# Reading a minibinder interface, step by step

The target is an ABC-type transport auxiliary lipoprotein component domain-containing protein from Hyphomicrobiales, with this sequence: MVSLFALAVAACGGSPSATFDLSPASGATGRAGRGQLAVSEPVAISPFDSERIVVRAGAGADQVAYLKGAQWTDRLPRLLQSRLVQTFENGRLLRAVGRSGDKIAADYSLTSEIRHFEIDVATSTAVVEISAKLVSEQTGRIRAARIFRAQVPGSAADGAQASVALDAALSQVMREIVRWASAAM

The starting design is a 69-residue minibinder: SAAEEAEAERKTRLLVALDDQGLLEFPDYSSGGDDDLDPAARRASMTKAEFAAYRREQFRKEAEEERRQ

This is the structural model for those sequences.
């Protein structure tokens, strides 16, 4: 009597994670600002305070998921802080920009909050929305405040498509922030 | 309204389709606002993977109820 062993090859749980970067933008143009700027790490709550790529179906908060098998190179707020500093540097509208806590004598602080950073599958768009405030370091008063939003066609089909679209939307937002902050300084 | 319900159902089906393809992972953190059960106590008794699976199941149950309406 011959026993036939059915060898079930089960794929190990969890595909290898793909890690994606976000790029600094260039080409911000406009009026040069005066003084030194410190860029703070953006404030975020979950789901955006993580390395995860967020997927949502519309503006509601009750149906949030992450893209499986994909992540950013760092926590999103920390990554965005770095890329925003670099975008200011690339634009050359300010003579001095650094991070909050770098022991520079800043005239202004740029504080921000990540309001949206997701693929919206209901519209097939990458949505980036960041609120920003320019705060006088001498008085603690808000000099200027504005919400920046960009949408770019984007798919949640895989991490590569999602990251490219979010990167493009982020680049638009960062150029606008740099132009706006420099002009308000 | 019927239009709002139809739109909500469409959005749910889009996420269900992605979940069916194995493309989604659900958050492993407490919602803070869920009062059906004590989420903090539930999370304390689960691994991260167990809590994520629990949240995926809740999403699927809600999606099923919406489809029956």
């Amino acid at each position: 009597m011959v026993s036939l062993f059915a060898l079930a090859v089960a794929a190990c749980g969890g595909s290898p994670s793909a890690t994606f970067d976000l790029s600094p933008a260039s080409g911000a143009t406009g009026r040069a600002g005066r003084g030194q700027l410190a860029v703070s790490e953006p404030v975020a709550i979950s789901p955006f305070d993580s390395e995860r790529i967020v997927v949502r179906a519309g503006a509601g908060a009750d149906q949030v998921a992450y893209l499986k098998g994909a992540q950013w190179t760092d926590r999103l707020p920390r990554l965005l802080q770095s890329r925003l500093v670099q975008t200011f540097e690339n634009g050359r509208l300010l003579r001095a920009v650094g991070r909050s806590g770098d022991k520079i004598a800043a005239d202004y602080s740029l504080t921000s909050e990540i309001r949206h950073f997701e693929i919206d599958v209901a519209t097939s768009t990458a949505v980036v929305e960041i609120s920003a405030k320019l705060v006088s370091e001498q008085t603690g008063r808000i000099r200027a405040a504005r919400i920046f939003r960009a949408q770019v066609p984007g798919s949640a089909a895989d991490g590569a498509q999602a990251s490219v679209a979010l990167d493009a939307a982020l680049s638009q937002v960062m150029r606008e922030i740099v132009r706006w902050a420099s002009a308000a300084m | 309204s019927a239009a709002e319900e139809a739109e909500a159902e469409r959005k749910t089906r889009l996420l269900v389709a992605l979940d069916d393809q194995g493309l989604l992972e659900f958050p492993d953190y407490s919602s803070g606002g869920d009062d059906d059960l004590d989420p903090a106590a539930r999370r304390a008794s689960m691994t991260k993977a167990e809590f994520a699976a629990y949240r995926r199941e809740q999403f699927r149950k809600e999606a099923e109820e919406e489809r029956r309406q």

The site centers on the target's strand from Val64 to Leu67, the Ala57 to Gln63 loop before it, and neighboring loops carrying Ser46, Arg52 and Val121. The binder begins with its first helix against Ala57, Val121 and Ala122, and a loop running along the strand.

Every structure and every effect on binding here comes from computation, not experiment. Each step mutates the parent sequence, meaning the best design so far, and is compared with it.

## The third helix and the loop along the strand

Does binding go up, down or stay flat with A2E and R55L? Up, by prediction. Position 2, in the first helix, has no lasting target contact before or after. In the third helix, Arg55 had none either, but Leu55 rests against the target's Gln63. The binder's Gln58 and Phe59 also reach that loop, and its Arg10 hydrogen bonds to the backbone of target Ala122, while some first-helix packing is lost. Leucine is the likelier contributor, though neither mutation is tested alone. Both enter the parent sequence.

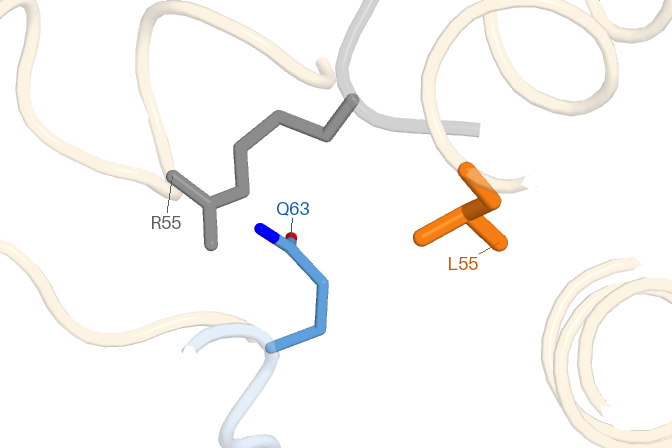
R55L beside target Gln63, with the old binder laid onto the new pose, the old side chain gray, the new one orange and target residues blue. Throughout, dashed lines are the polar contacts of just the one model drawn; the text follows the consensus of the predictions, so the two can differ.

Do E25Q, F26L, Y54N and L55K give the target a stronger partner? No, a far weaker one is predicted, and the binder cannot be placed reliably. In the parent's loop, Glu25 forms a salt bridge with target Arg52 and a backbone hydrogen bond with Tyr66, while Phe26 covers target Ala65. Binder Tyr54 and Leu55 sit by target Gln63. Removing a charge and two rings while adding a lysine disturbs both regions, so no single cause stands out.

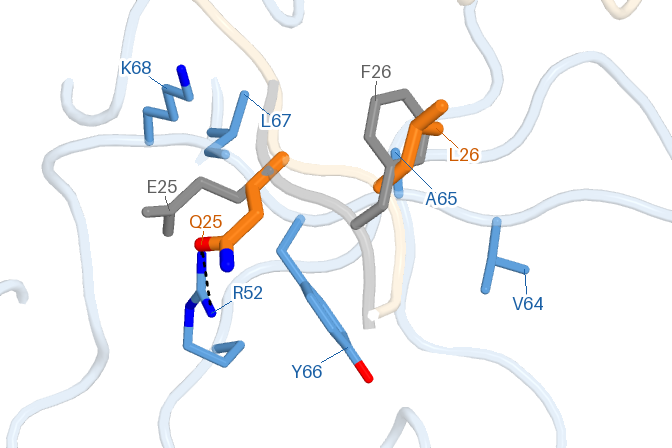
E25Q and F26L, with target Arg52 and Val64 through Lys68.

Does binding survive Y54N alone intact? No, it weakens in the model. The binder's Tyr54 only grazes target Gln63, and the shorter asparagine keeps no stable contact. So faint a touch hardly explains the loss; the ring may also help support the binder's fold.

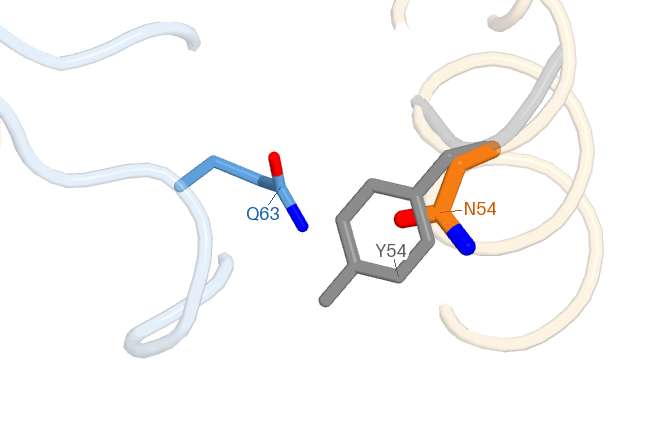
Y54N near target Gln63.

What is the binding outcome of L24E with L55I? A large predicted reduction, with no trustworthy pose. The parent's Leu24 lies on target Ala65, whose methyl group offers a carboxylate nothing in return for shedding water. Isoleucine could also fit against target Gln63 less well than Leu55 does, so the blame stays open.

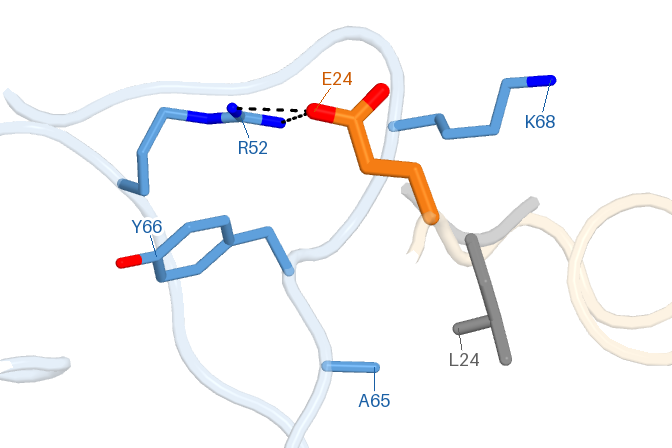
L24E, with target Arg52, Ala65, Tyr66 and Lys68.

## Around the target's Ala57

Does L15F impair binding? No, it improves predicted binding. In the first helix, the parent's Leu15 contacts target Ala57, whereas Phe15 spreads across Arg56, Ala57, Gln63 and Val121. Nearby packing shifts too, with binder Leu18 reaching target Val121 and Ala156. The broad ring appears to fill space that leucine leaves open, and this lone mutation is carried forward.

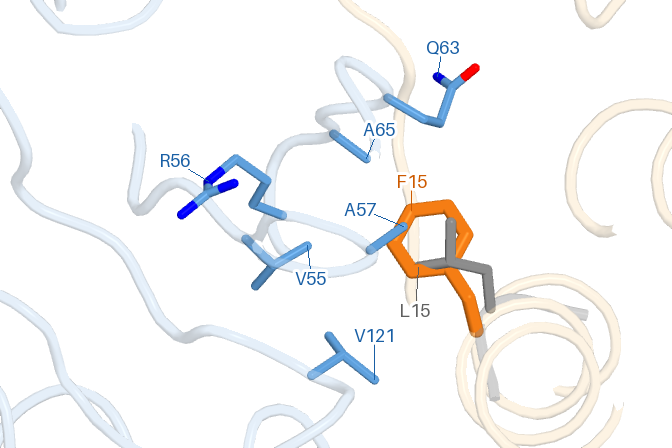
L15F among target Val55, Arg56, Ala57, Gln63, Ala65 and Val121.

Does F59R reduce the binder's affinity? Yes, computed affinity falls sharply, and the docking becomes uncertain. From the third helix, Phe59 lies over target Ala57, Gly58 and Ala61. These small residues present a nonpolar patch that suits a flat ring and probably cannot satisfy arginine's charge.

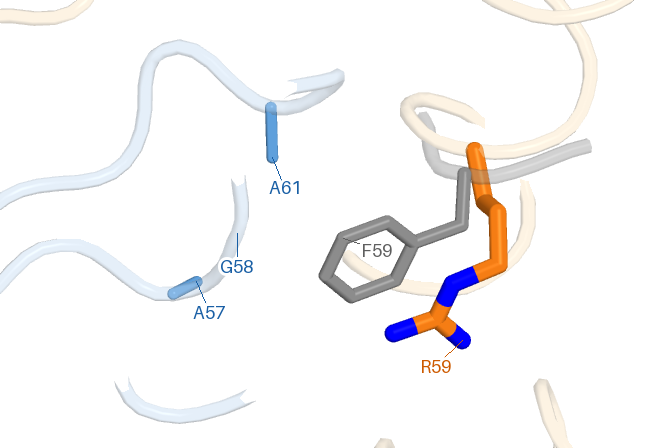
F59R laid onto the earlier design's pose, with target Ala57, Gly58 and Ala61.

Which way does binding move with F15W, E25A, Y29G and Q58S? It stays about flat in the prediction. Trp15 keeps the phenylalanine's contacts, adds target Val55, Val64 and Ala65, and hydrogen bonds to the backbone of Asp62. The binder's Arg42 also gains a salt bridge with that aspartate.

Meanwhile, binder Ala25 keeps the backbone bond to target Tyr66 but gives up the Arg52 salt bridge, and Gly29 loses tyrosine's packing on target Ser46 and Pro47. Binder position 58 remains marginal. Gains may be offsetting losses, and the parent sequence stays.

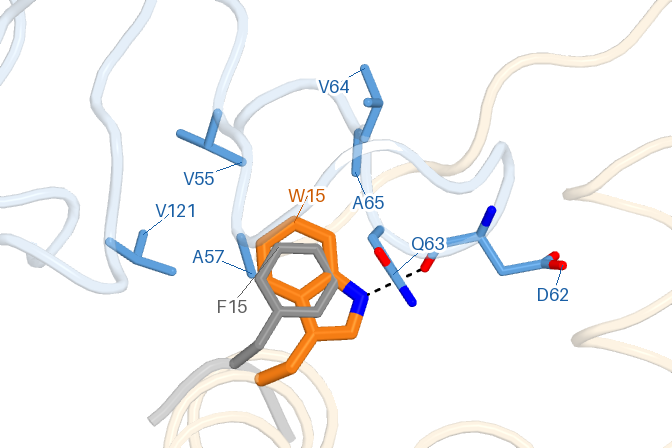
F15W, with target Val55, Ala57, Asp62 through Ala65, and Val121.

## The binder's outer surface

Does E57R make the binder a stronger partner? No, the model finds a roughly equivalent one. Neither side chain at this third-helix position holds a target contact, which probably explains why reversing the charge matters so little. Glu57 stays.

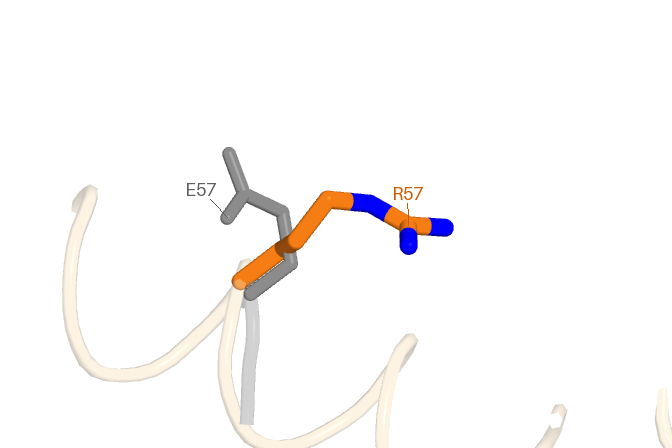
E57R, with no target residue close enough to draw.

Does binding come through E4D, S30P, D38T and A41E intact? Yes, and it is predicted to improve. Positions 4 and 41 are in the first and second helices, 30 and 38 are in the loop, and none engages the target before or after. Elsewhere, binder Pro39 gains target Ala61, Phe15 trades Val121 for Val64, and Leu14 moves from Ala122 to Val121. Proline might stiffen the loop, but the contacts single out no cause. All four join the parent sequence.

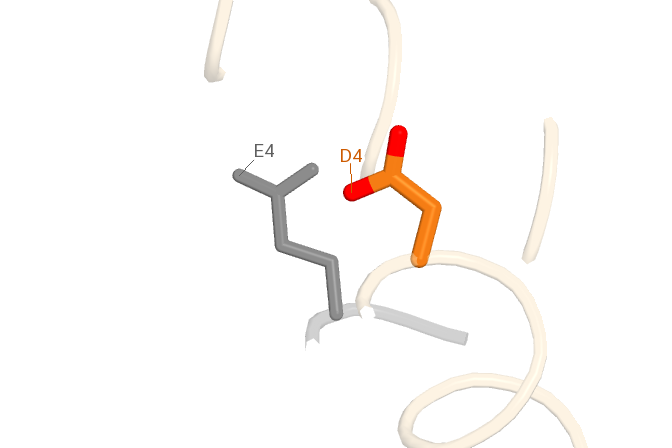
E4D, with no target residue near enough to show.

## The strand edge and the target's Asp62

What happens to binding with F26L, Y29T, Y54H and F59Q? The model gives a steep reduction and no dependable arrangement. In the parent, Phe26 covers target Ala65, Tyr29 meets Ser46 and Pro47, Tyr54 now hydrogen bonds to Asp62, and Phe59 lies on Ala57 and Gln63. Each replacement is smaller, and most are more polar, so the binder plausibly loses packing in several places at once.

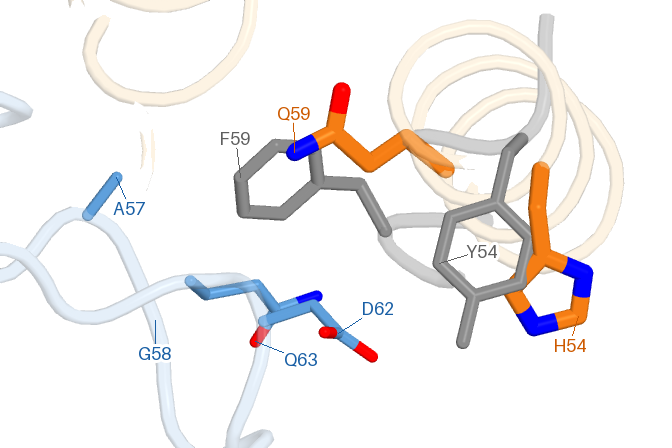
F59Q and Y54H laid onto the earlier design's pose, with target Ala57, Gly58, Asp62 and Gln63.

Do L23V, E25Q, Y29P and R42L impair binding? Yes, severely by prediction, leaving the binder's position in doubt. The parent's Leu23 bonds backbone to backbone with target Lys68 and touches Ala157. Its Glu25 and second-helix Arg42 pair with target Arg52 and Asp62, respectively. The variant removes both binder charges and swaps Tyr29 for a proline that restricts the backbone. Any of these changes could contribute.

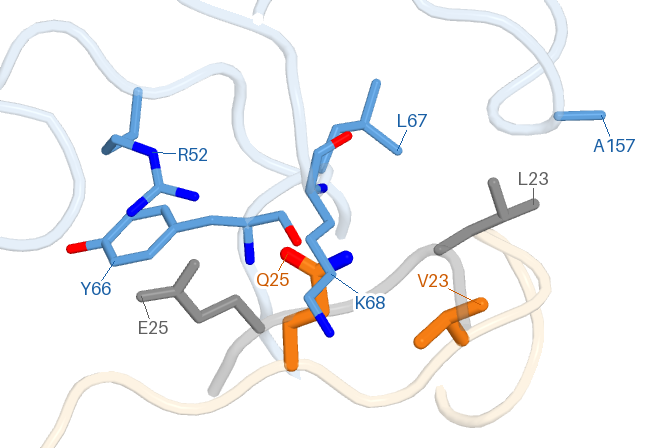
L23V and E25Q laid onto the earlier design's pose, with target Arg52, Tyr66, Leu67, Lys68 and Ala157.

Does Y29F lower affinity? Yes, modelled affinity drops a long way. Only a hydroxyl is removed, yet binder Phe29 no longer settles on target Ser46 and Pro47. The first helix's contacts shift as well, with Arg10 losing its hydrogen bond to target Ala122. Glycine was tolerated at position 29 alongside other mutations, so the hydroxyl cannot be called indispensable, and the size of this loss remains unexplained.

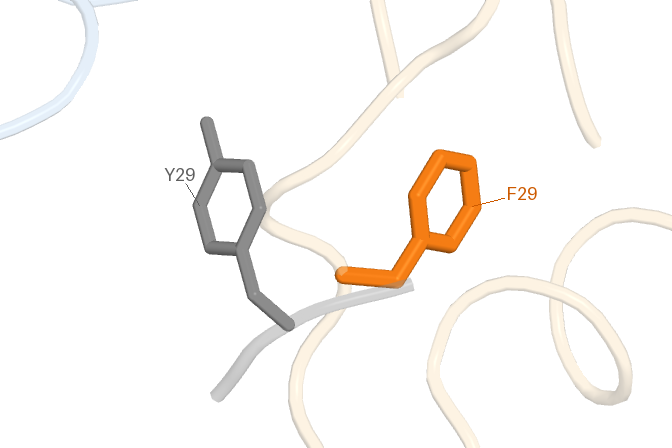
Y29F, with the old binder laid onto the new pose and no target residue close enough to draw.

Is binding up, down or flat with E25Q, P39N, L55F and E62F? Far down, as computed. Gln25 keeps its backbone bond but replaces the salt bridge to target Arg52 with a hydrogen bond. Asn39 loses proline's packing on target Ala61. Phe55 spreads over target Ala57, Ala61 and Gln63, while Phe62 touches the same loop but lacks glutamate's hydrogen bond to the Ala59 backbone. The added rings evidently do not make up for the other changes, though none is isolated.

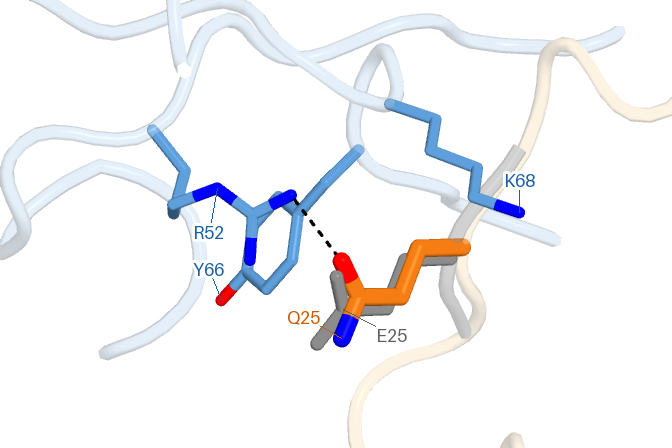
E25Q, with target Arg52, Tyr66 and Lys68.

## Beside the target's Ala156 and Ala157

Do L23F and F26Y offer the target a stronger partner? No, a weaker one is expected. Binder Phe23 preserves leucine's contacts with target Lys68 and Ala157, and Tyr26 adds Gln63 while staying on Ala65. However, binder Pro39 and Arg42 lose packing on target Ala61 and Asp62. The extra bulk may nudge the binder out of its fit.

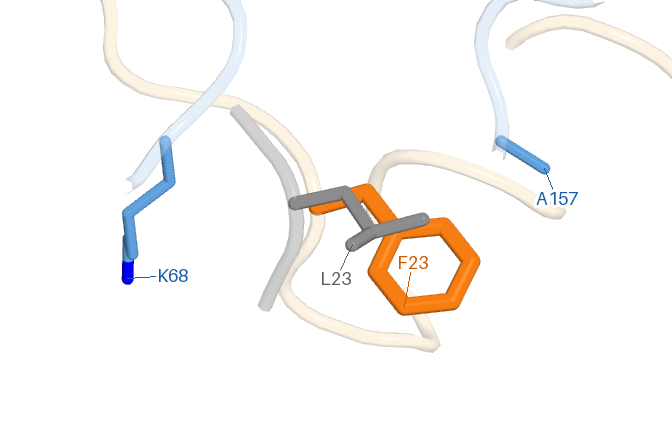
L23F beside target Lys68 and Ala157.

Is binding preserved with L18M and R42I? No, it weakens greatly in the prediction. In the first helix, Met18 touches target Val121 and Ala156 just as leucine does. Ile42 merely brushes target Asp62 and cannot form arginine's salt bridge, and binder Leu23 and Pro39 lose packing too. The missing charge is the more visible suspect, but methionine may share the blame.

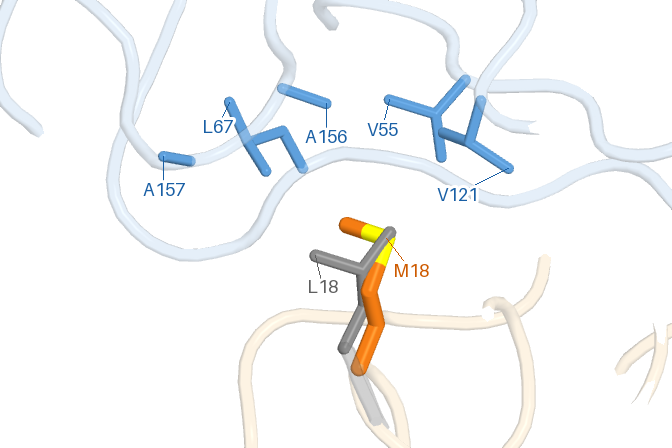
L18M, with target Val55, Leu67, Val121, Ala156 and Ala157.

## What this target wants

The best design carries A2E, E4D, L15F, S30P, D38T, A41E and R55L. Its interface is modelled with confidence, and its predicted binding is far better than at the start.

Its sequence is: SEADEAEAERKTRLFVALDDQGLLEFPDYPSGGDDDLTPAERRASMTKAEFAAYLREQFRKEAEEERRQ

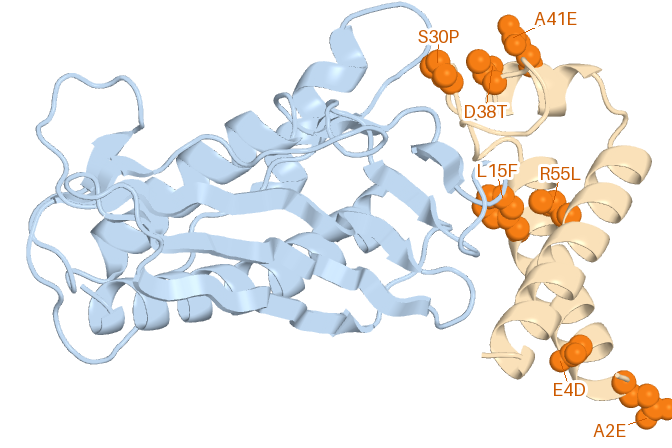
The final complex, with the target pale blue, the binder pale orange and side chains that differ from the start as orange spheres.

The predictions favor aromatic rings around the target's Ala57 and Gln63. Single mutations support phenylalanine over leucine at binder position 15 and over arginine at 59. They also support tyrosine over phenylalanine at 29, by target Ser46 and Pro47, and over asparagine at 54, by target Asp62.

Along the strand, the favored design pairs the backbone of binder Leu23 and Glu25 with target Lys68 and Tyr66, and covers target Ala65 with Leu24 and Phe26. Binder Leu14 and Leu18 supply nonpolar packing on target Val121.

Around this core, the models favor Glu25 opposite target Arg52, Arg42 opposite target Asp62, and hydrogen bonds from binder Arg10 and Glu62 to the target's backbone. None is tested alone, and one variant holds level without the Arg52 salt bridge.

The predictions argue against putting charges on the alanine-rich patches, stripping several aromatic rings at once, or assuming that a bigger side chain helps simply because it touches more of the target.